Target, the small subunit of nitrite reductase (NADH) from Actinomycetota: MTAIADPTWTLVGRVEDVPMLEGRTTAVDGRRIAIFRLPDGLAAIDAHCPHAAGPLADGIVADSCVTCPLHGRRFDLTTGLALNGDEAVAVHEIREEDGALWVRLA

Starting nanobody, numbered sequentially along the chain: QVQLVETGGGLVQAGGSLRLSCAASGNISIFNTLGWYRQAPGKQRELVAAITRDGRTRYADSVQGRFTISRDNAKNAVYLQMNSLTPEDTAVYFCNALRTLRSSPGGVERYWGQGTQVTVSS

Structure prediction before any mutation:
């Protein structure tokens, strides 16, 4: 039986590959992650809306929130909580280092 | 299993204040987000306030400037200070915690308290 190791930082791309106020999908340890570039930083969340699995990386980004393109669920990119309901998505750690983007599953 | 228990609800006159407390049976530092929700009769449960592990806060528009969420990791507690209360704040208030399940792709765990009644008389 193999013990579950501590999570590690995974290189997922470069900051220049994520335009301002846009999202991009990546994978970390088999988990689909949406990465967003915001005026005040970066955000990483699970890639799919819990309502109908909408692709959150394709959503409209405004006011530090993303709106799922399928049914309009809005999620706060800081907390992962829906603004118009009680749904939630996981929020993960993200950092930039010398232009490289790193994600650690929370 | 973490259990959440809310206290501090009650009857208060409009313009008054209450402080809600949420006691956790375990270490709250493991939760990515802690929050307060409320549900008025006949309405959907709505987010009131949330606080992240690193202390960033978010509030519903209807309570911004009147309510303050805080956490005390040493006491395993989350608080909601409610000022300038109006009858529209009357609801059952629920504490909520969210944890990411790192070993399960896409997994989250949510924990809910049983709620505490807040009634604001005019």
């Amino acid at each position: 039986m193999t013990a579950i190791a501590d999570p590690t930082w995974t290189l997922v791309g470069r900051v220049e590959d994520v335009p301002m106020l846009e999202g991009r999908t990546t994978a970390v340890d088999g988990r689909r992650i949406a990465i967003f570039r915001l005026p005040d930083g970066l955000a990483a969340i699970d890639a799919h809306c819990p309502h109908a699995a909408g692709p959150l990386a394709d959503g409209i980004v405004a006011d530090s929130c993303v709106t799922c393109p399928l049914h309009g669920r809005r999620f706060d990119l800081t907390t992962g909580l829906a603004l118009n309901g009680d749904e939630a998505v996981a929020v993960h750690e993200i950092r930039e280092e010398d232009g490289a983007l790193w994600v650690r599953l929370a | 299993q973490v259990q959440l228990v809310e206290t501090g609800g009650g009857l208060v006159q409009a313009g008054g204040s209450l402080r809600l407390s949420c006691a956790a049976s375990g270490n709250i530092s493991i939760f990515n987000t802690l929050g307060w929700y409320r549900q008025a009769p006949g309405k959907q449960r709505e987010l009131v306030a949330a606080i992240t592990r690193d202390g960033r806060t978010r509030y519903a528009d209807s309570v911004q400037g009147r309510f303050t969420i805080s956490r005390d990791n040493a006491k395993n507690a989350v608080y909601l200070q409610m000022n300038s209360l109006t009858p529209e704040d009357t609801a059952v208030y629920f504490c909520n915690a969210l944890r990411t399940l790192r070993s399960s792709p896409g997994g989250v765990e949510r924990y809910w308290g049983q709620g505490t009644q807040v009634t604001v008389s005019s």

All structures and binding effects here are computed predictions, not measurements.

T100I/S104W/P105W/G107I, all in CDR3, is predicted to weaken binding greatly. In the starting nanobody, Thr100 rests against target Ala90 and Ala106, while the backbones of Ser104 and Gly107 hydrogen-bond to target Arg31, which Pro105 grazes. The mutant cannot be placed reliably. The added bulk may distort the loop, but no single replacement can be blamed.

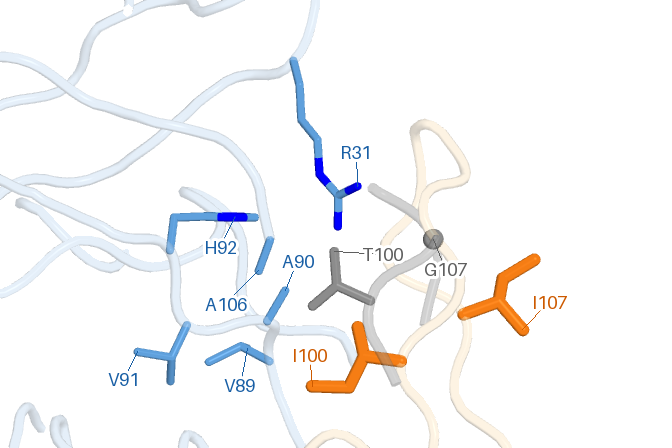
T100I/G107I near target Arg31, Ala90 and Ala106, with old side chains gray, new ones orange and target residues blue. In every panel, a dashed line is a polar contact in that particular model; the text goes by what most predictions agree on, which may be fewer bonds.

G106S in CDR3 leaves predicted binding about the same. Binder Gly106 brushes target Arg31 and Asp46, whereas serine brushes only Asp46. Binder Leu101 also loses its backbone hydrogen bond to Arg31, at no evident cost. The starting design stays.

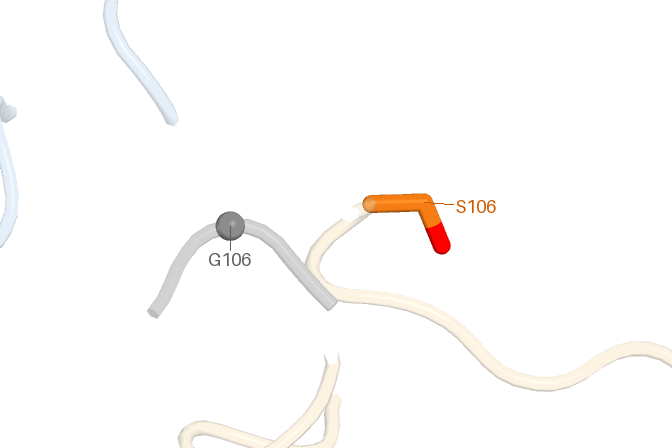
G106S, with the old binder overlaid on the new pose.

The predicted effect of R56G/S104D/P105A/R110K is roughly neutral, and it is not kept. In CDR2, Gly56 gives up the contact with target Thr78. In CDR3, Asp104 trades a backbone bond to target Arg31 for contact with Gly30, and Ala105 makes no lasting contact. Binder Lys110 loses target Ala88 but keeps the bond to Asp86 and adds a salt bridge there. Gains and losses may cancel.

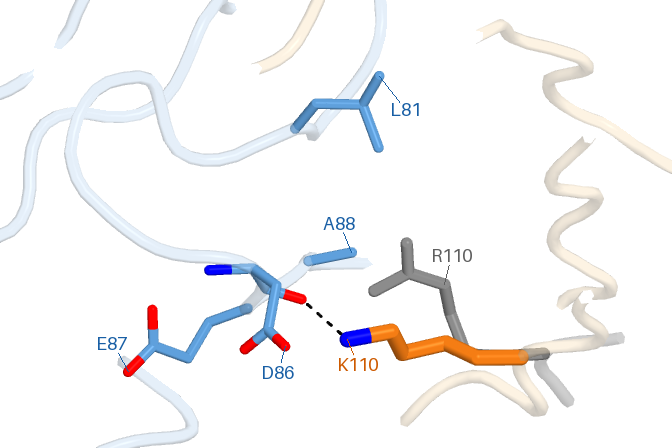
R110K beside target Asp86, Glu87 and Ala88.

G107Q is predicted to weaken binding. The backbone hydrogen bond from this CDR3 glycine to target Arg31 gives way to a glancing contact. Glycine allows backbone angles that other residues resist, so the loop may need its flexibility or small size.

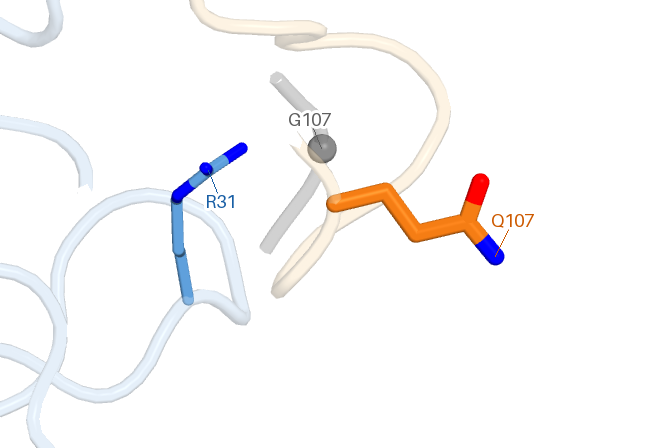
G107Q beside target Arg31.

For R56T/P105F/G107L/R110S, the predicted effect is negative. Binder Thr56 still meets target Thr78, but Phe105 and Ser110 find no stable partner, and binder positions 104 and 107 lose their bonds to target Arg31. Framework Arg45 exchanges its salt bridge to target Asp86 for a backbone bond to Gly85, and framework Tyr37 gains target Leu81 and Ala82, apparently without making up the losses.

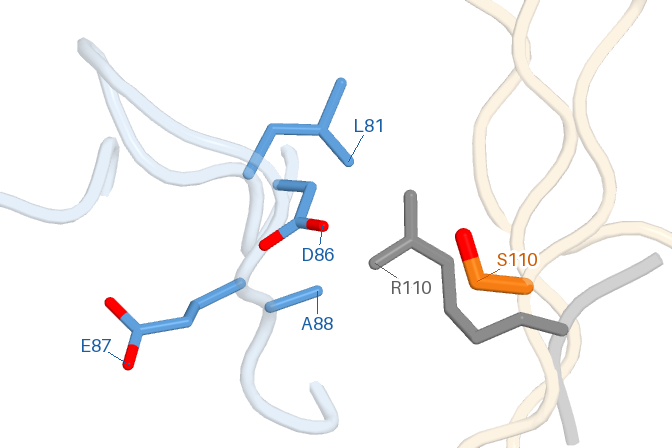
R110S near target Asp86, Glu87 and Ala88.

G107P has a negative predicted effect. Proline makes no lasting target contact, and binder positions 104 and 107 both lose their bonds to target Arg31. Its rigid ring and missing backbone NH plausibly suit this stretch of CDR3 poorly, despite new contacts elsewhere in the loop.

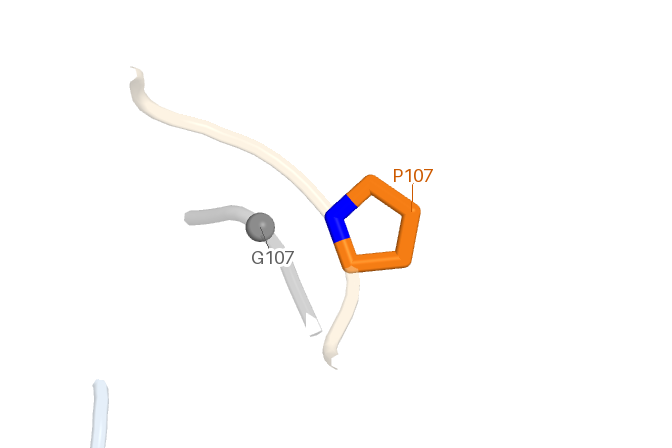
G107P, with the old binder superimposed on the new pose.

N32D/T33V/L98E/G107E is predicted to weaken binding sharply, leaving no dependable pose. Beforehand, CDR1 Asn32 skims target Val91 and Ala106, CDR1 Thr33 contacts target Thr79 and Leu81, and CDR3 Leu98 lies against target Ala88. Adding three carboxylates near a partly nonpolar, partly acidic surface may be costly, and binder Gly107 is lost as well.

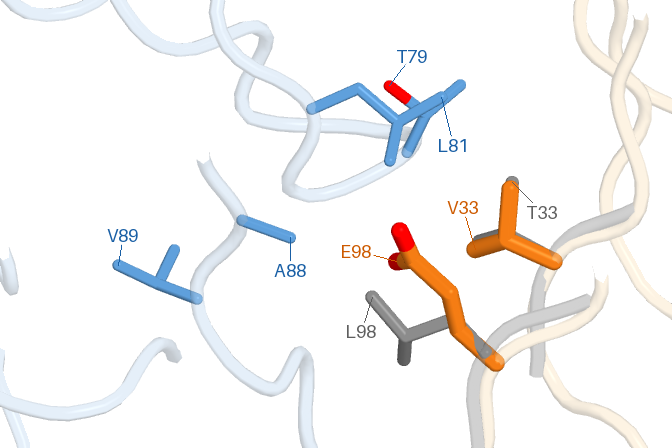
T33V/L98E overlaid on the earlier pose, near target Thr79, Leu81 and Ala88.

G106T is predicted to strengthen binding and becomes the best design so far. Like glycine, this CDR3 threonine only brushes target Arg31 and Asp46, while binder Thr100 and Arg102 lose their packing against target Ala106. The contacts do not explain the gain.

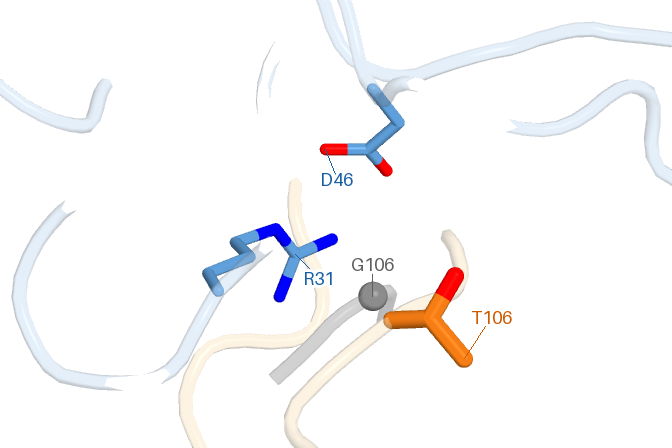
G106T beside target Arg31 and Asp46.

On that background, T33V/R58Y/T100F/T106Y has a positive predicted effect, and all four replacements carry forward. CDR1 Val33 loses a hydrogen bond but stays against target Thr79 and Leu81. CDR2 Tyr58 lies on target Asp76 and Leu83, giving up arginine's salt bridge to Asp76 and hydrogen bond to Thr78. In CDR3, Phe100 reaches beyond target Ala90 to Val91 and Ala106, and Tyr106 settles against target Arg31. Broader nonpolar packing may outweigh the lost polar bonds, which include those from binder Ser104 and Gly107 to Arg31, though no replacement is isolated.

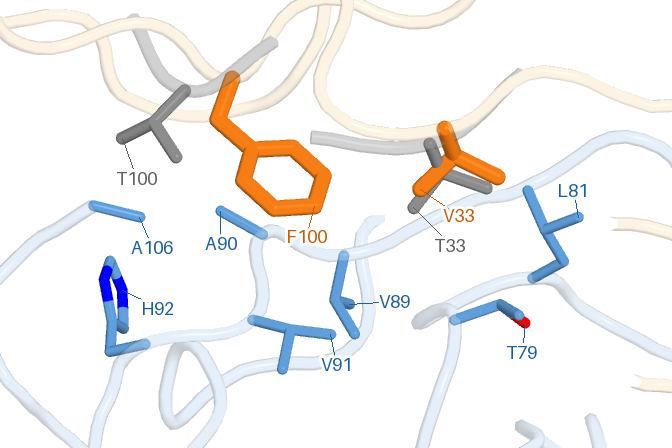
T100F and T33V with target Thr79, Leu81, Ala90, Val91 and Ala106.

V33G/Y58F/L98F/R110K has a strongly negative predicted effect and yields no trustworthy pose. Glycine removes the CDR1 side chain covering target Thr79 and Leu81, and a larger ring at binder position 98 may crowd target Leu81 and Ala88. The milder replacements, beside target Asp76 and Asp86, could also contribute.

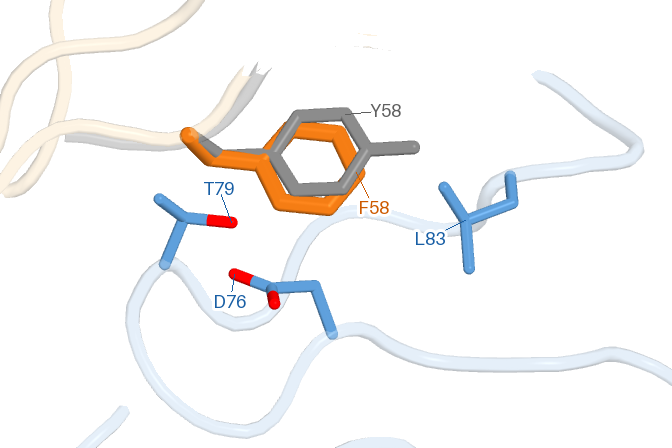
Y58F overlaid on the earlier pose, with target Asp76, Thr79 and Leu83.

Predicted binding is far weaker with T52S/R56S/R102I/R110K. In the best design so far, CDR2 Thr52 and Arg56 lean on target Thr78, while CDR3 Arg102 and Arg110 bond to the target backbone at Ala106 and Asp86, respectively. Shorter side chains might loosen these contacts together, but the mutant's pose is too uncertain to tell.

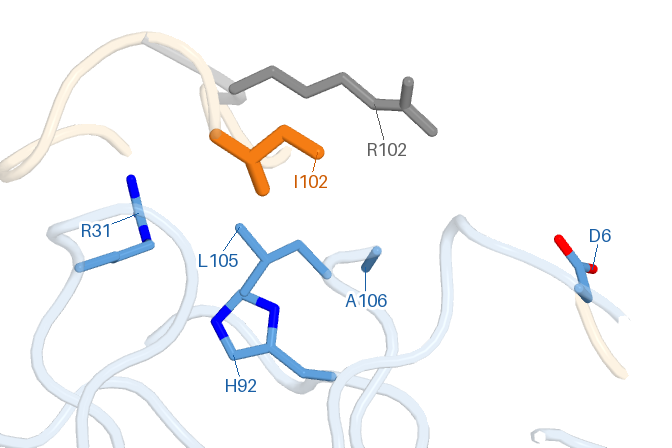
R102I near target Arg31, Leu105 and Ala106.

N32V/Y106D/V108K/R110H is predicted to weaken binding severely, and no reliable complex emerges. It removes the binder's ring from target Arg31 and puts a charge where binder Val108 meets target Ala88 and Val89, probably a poor match for those nonpolar residues. The other replacements alter a faint contact with target Ala106 and the residue bonding to target Asp86.

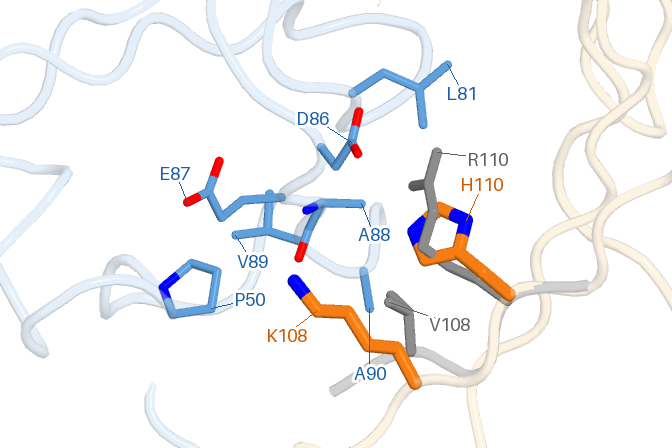
V108K/R110H overlaid on the earlier pose, near target Asp86, Ala88 and Val89.

Y58H makes little difference to predicted binding, so Tyr58 stays. The CDR2 histidine keeps the packing against target Asp76 and Leu83 and adds a hydrogen bond to Asp76, while binder Leu98 loses target Ala88. Either ring seems to serve here.

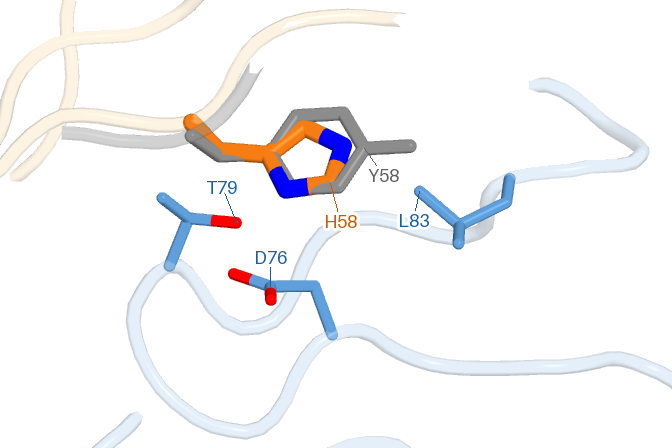
Y58H with target Asp76, Thr79 and Leu83.

L34V/R53S/S104R/R110Q is predicted to strengthen binding and is adopted as the best design so far. Positions 34 in CDR1 and 53 in CDR2 have no stable target contact before or after. In CDR3, Arg104 just reaches target Gly30, and Gln110 preserves the bond to the backbone of target Asp86. Framework Tyr37 gains contact with target Leu81 and a hydrogen bond to Ala82, while framework Arg45 swaps its salt bridge for a backbone bond to target Gly85. This shift may help, but it also appears in the unfavorable R56T/P105F/G107L/R110S, so the cause remains unclear.

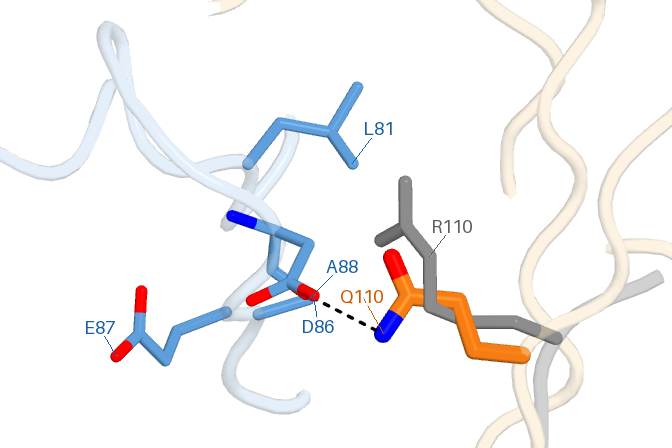
R110Q beside target Asp86, Glu87 and Ala88.

The predicted effect of L98I/F100M/Y106L/V108Y, all in CDR3, is negative. Ile98 keeps target Leu81 but loses Ala88, and binder Leu106 only skims target Arg31, which also loses its bond to binder Leu101. Binder Met100 and Tyr108 retain their partners, the latter adding a bond to the backbone of target Ala88. Looser packing at binder positions 98 and 106 may be responsible.

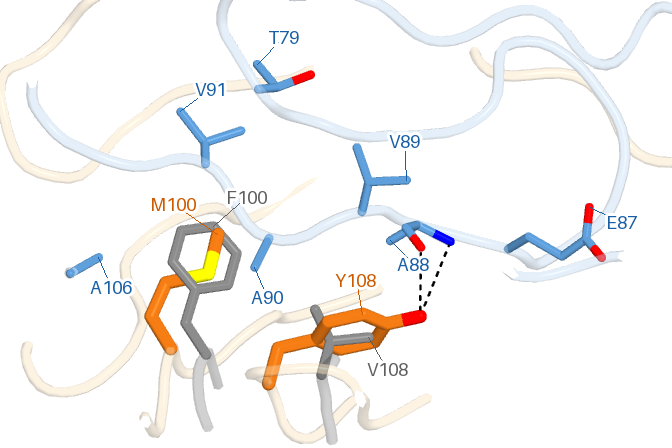
F100M/V108Y with target Ala88, Val89, Ala90, Val91 and Ala106.

R56W is predicted to weaken binding. Both arginine and tryptophan at this CDR2 position rest on target Thr78, so the contacts offer no explanation. The positive charge or flexibility of arginine may suit this acidic target better.

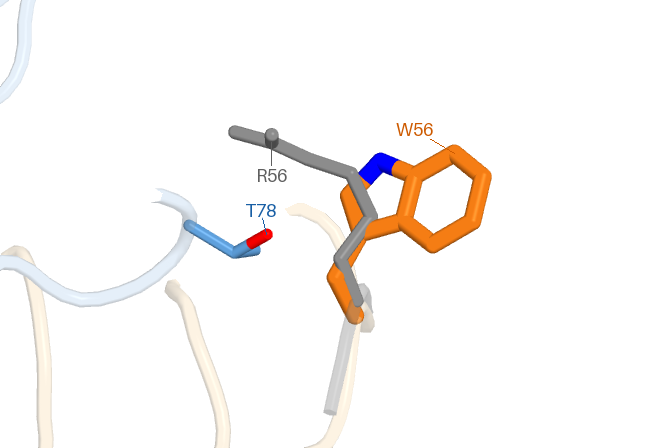
R56W beside target Thr78.

With Y58R/F100M/L101G/R102A, the predicted effect is negative. Binder Arg58 regains its salt bridge to target Asp76 and bonds to the backbone of Asp63 but leaves Leu83, while binder Met100 keeps the same partners. In CDR3, Gly101 loses the bond to target Arg31, and Ala102 loses both bond and packing at target Ala106. These losses may outweigh the new polar contacts.

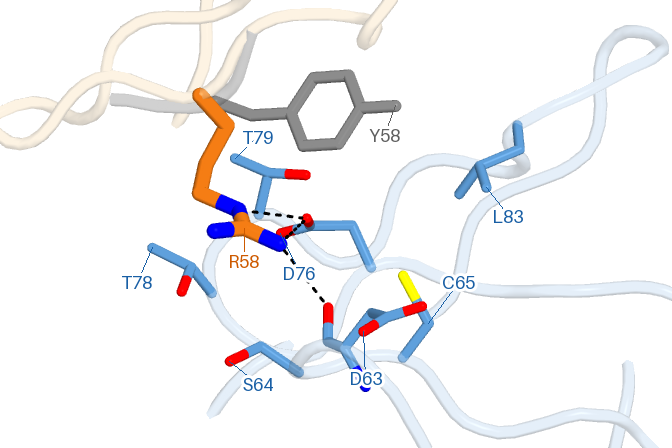
Y58R with target Asp63, Asp76, Thr78, Thr79 and Leu83.

T52K/L98R/R102Y/R104W is predicted to weaken binding greatly, with no credible placement on the target. Binder Thr52 and Arg104 make only light contacts beforehand. Likelier causes are the charge replacing binder Leu98 against target Leu81 and Ala88, and the loss of the arginine that bonds to target Ala106.

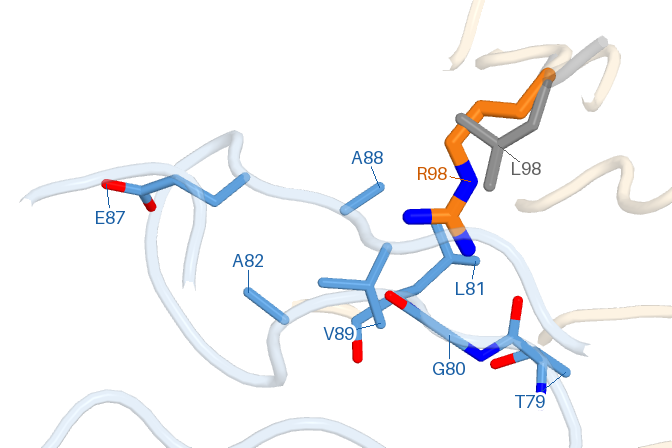
L98R overlaid on the earlier pose, near target Leu81, Ala82 and Ala88.

Y58R/F100H/Y106F/Q110E has a large negative predicted effect, and its pose is unresolved. Binder His100 brings polarity to target Ala90 and Val91, and binder Glu110 may be repelled by target Asp86. The binder also loses a ring beside target Leu83 and a hydroxyl near target Arg31, and these contributions cannot be separated.

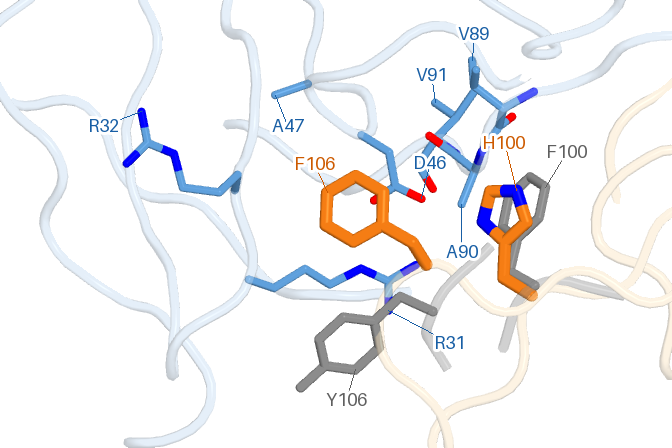
Y106F and F100H overlaid on the earlier pose, near target Arg31, Asp46, Ala90 and Val91.

The best design overall carries T33V/L34V/R53S/R58Y/T100F/S104R/G106Y/R110Q and is predicted to bind far more strongly than the starting nanobody.

Final sequence: QVQLVETGGGLVQAGGSLRLSCAASGNISIFNVVGWYRQAPGKQRELVAAITSDGRTYYADSVQGRFTISRDNAKNAVYLQMNSLTPEDTAVYFCNALRFLRSRPYGVEQYWGQGTQVTVSS

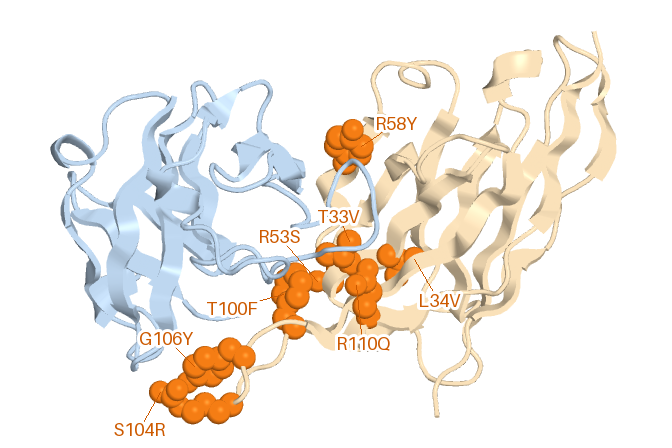
The final complex, with the target pale blue, the binder pale orange and side chains that differ from the start as orange spheres.

The predictions favor a binder that covers this target's nonpolar patches: Val33 on target Thr79 and Leu81, Leu98 on target Leu81 and Ala88, Phe100 on target Ala90, Val91 and Ala106, and Val108 along target Ala88 to Ala90. They also favor designs with Tyr106 against target Arg31 and a tyrosine or histidine at position 58 against target Asp76 and Leu83. Most of these preferences are inferred from combined replacements.

Around that packing, the favored design hydrogen-bonds to the target's backbone through Arg102, Gln110 and framework Tyr37, Arg45 and Leu47, and salt bridges appear dispensable. Single replacements support keeping binder Gly107, even though its hydrogen bond is absent from the final design, and arginine over tryptophan at position 56. The predictions disfavor combinations that put charges at binder positions 98 or 108, set an acid beside target Asp86, or strip the side chains from binder positions 33 or 102.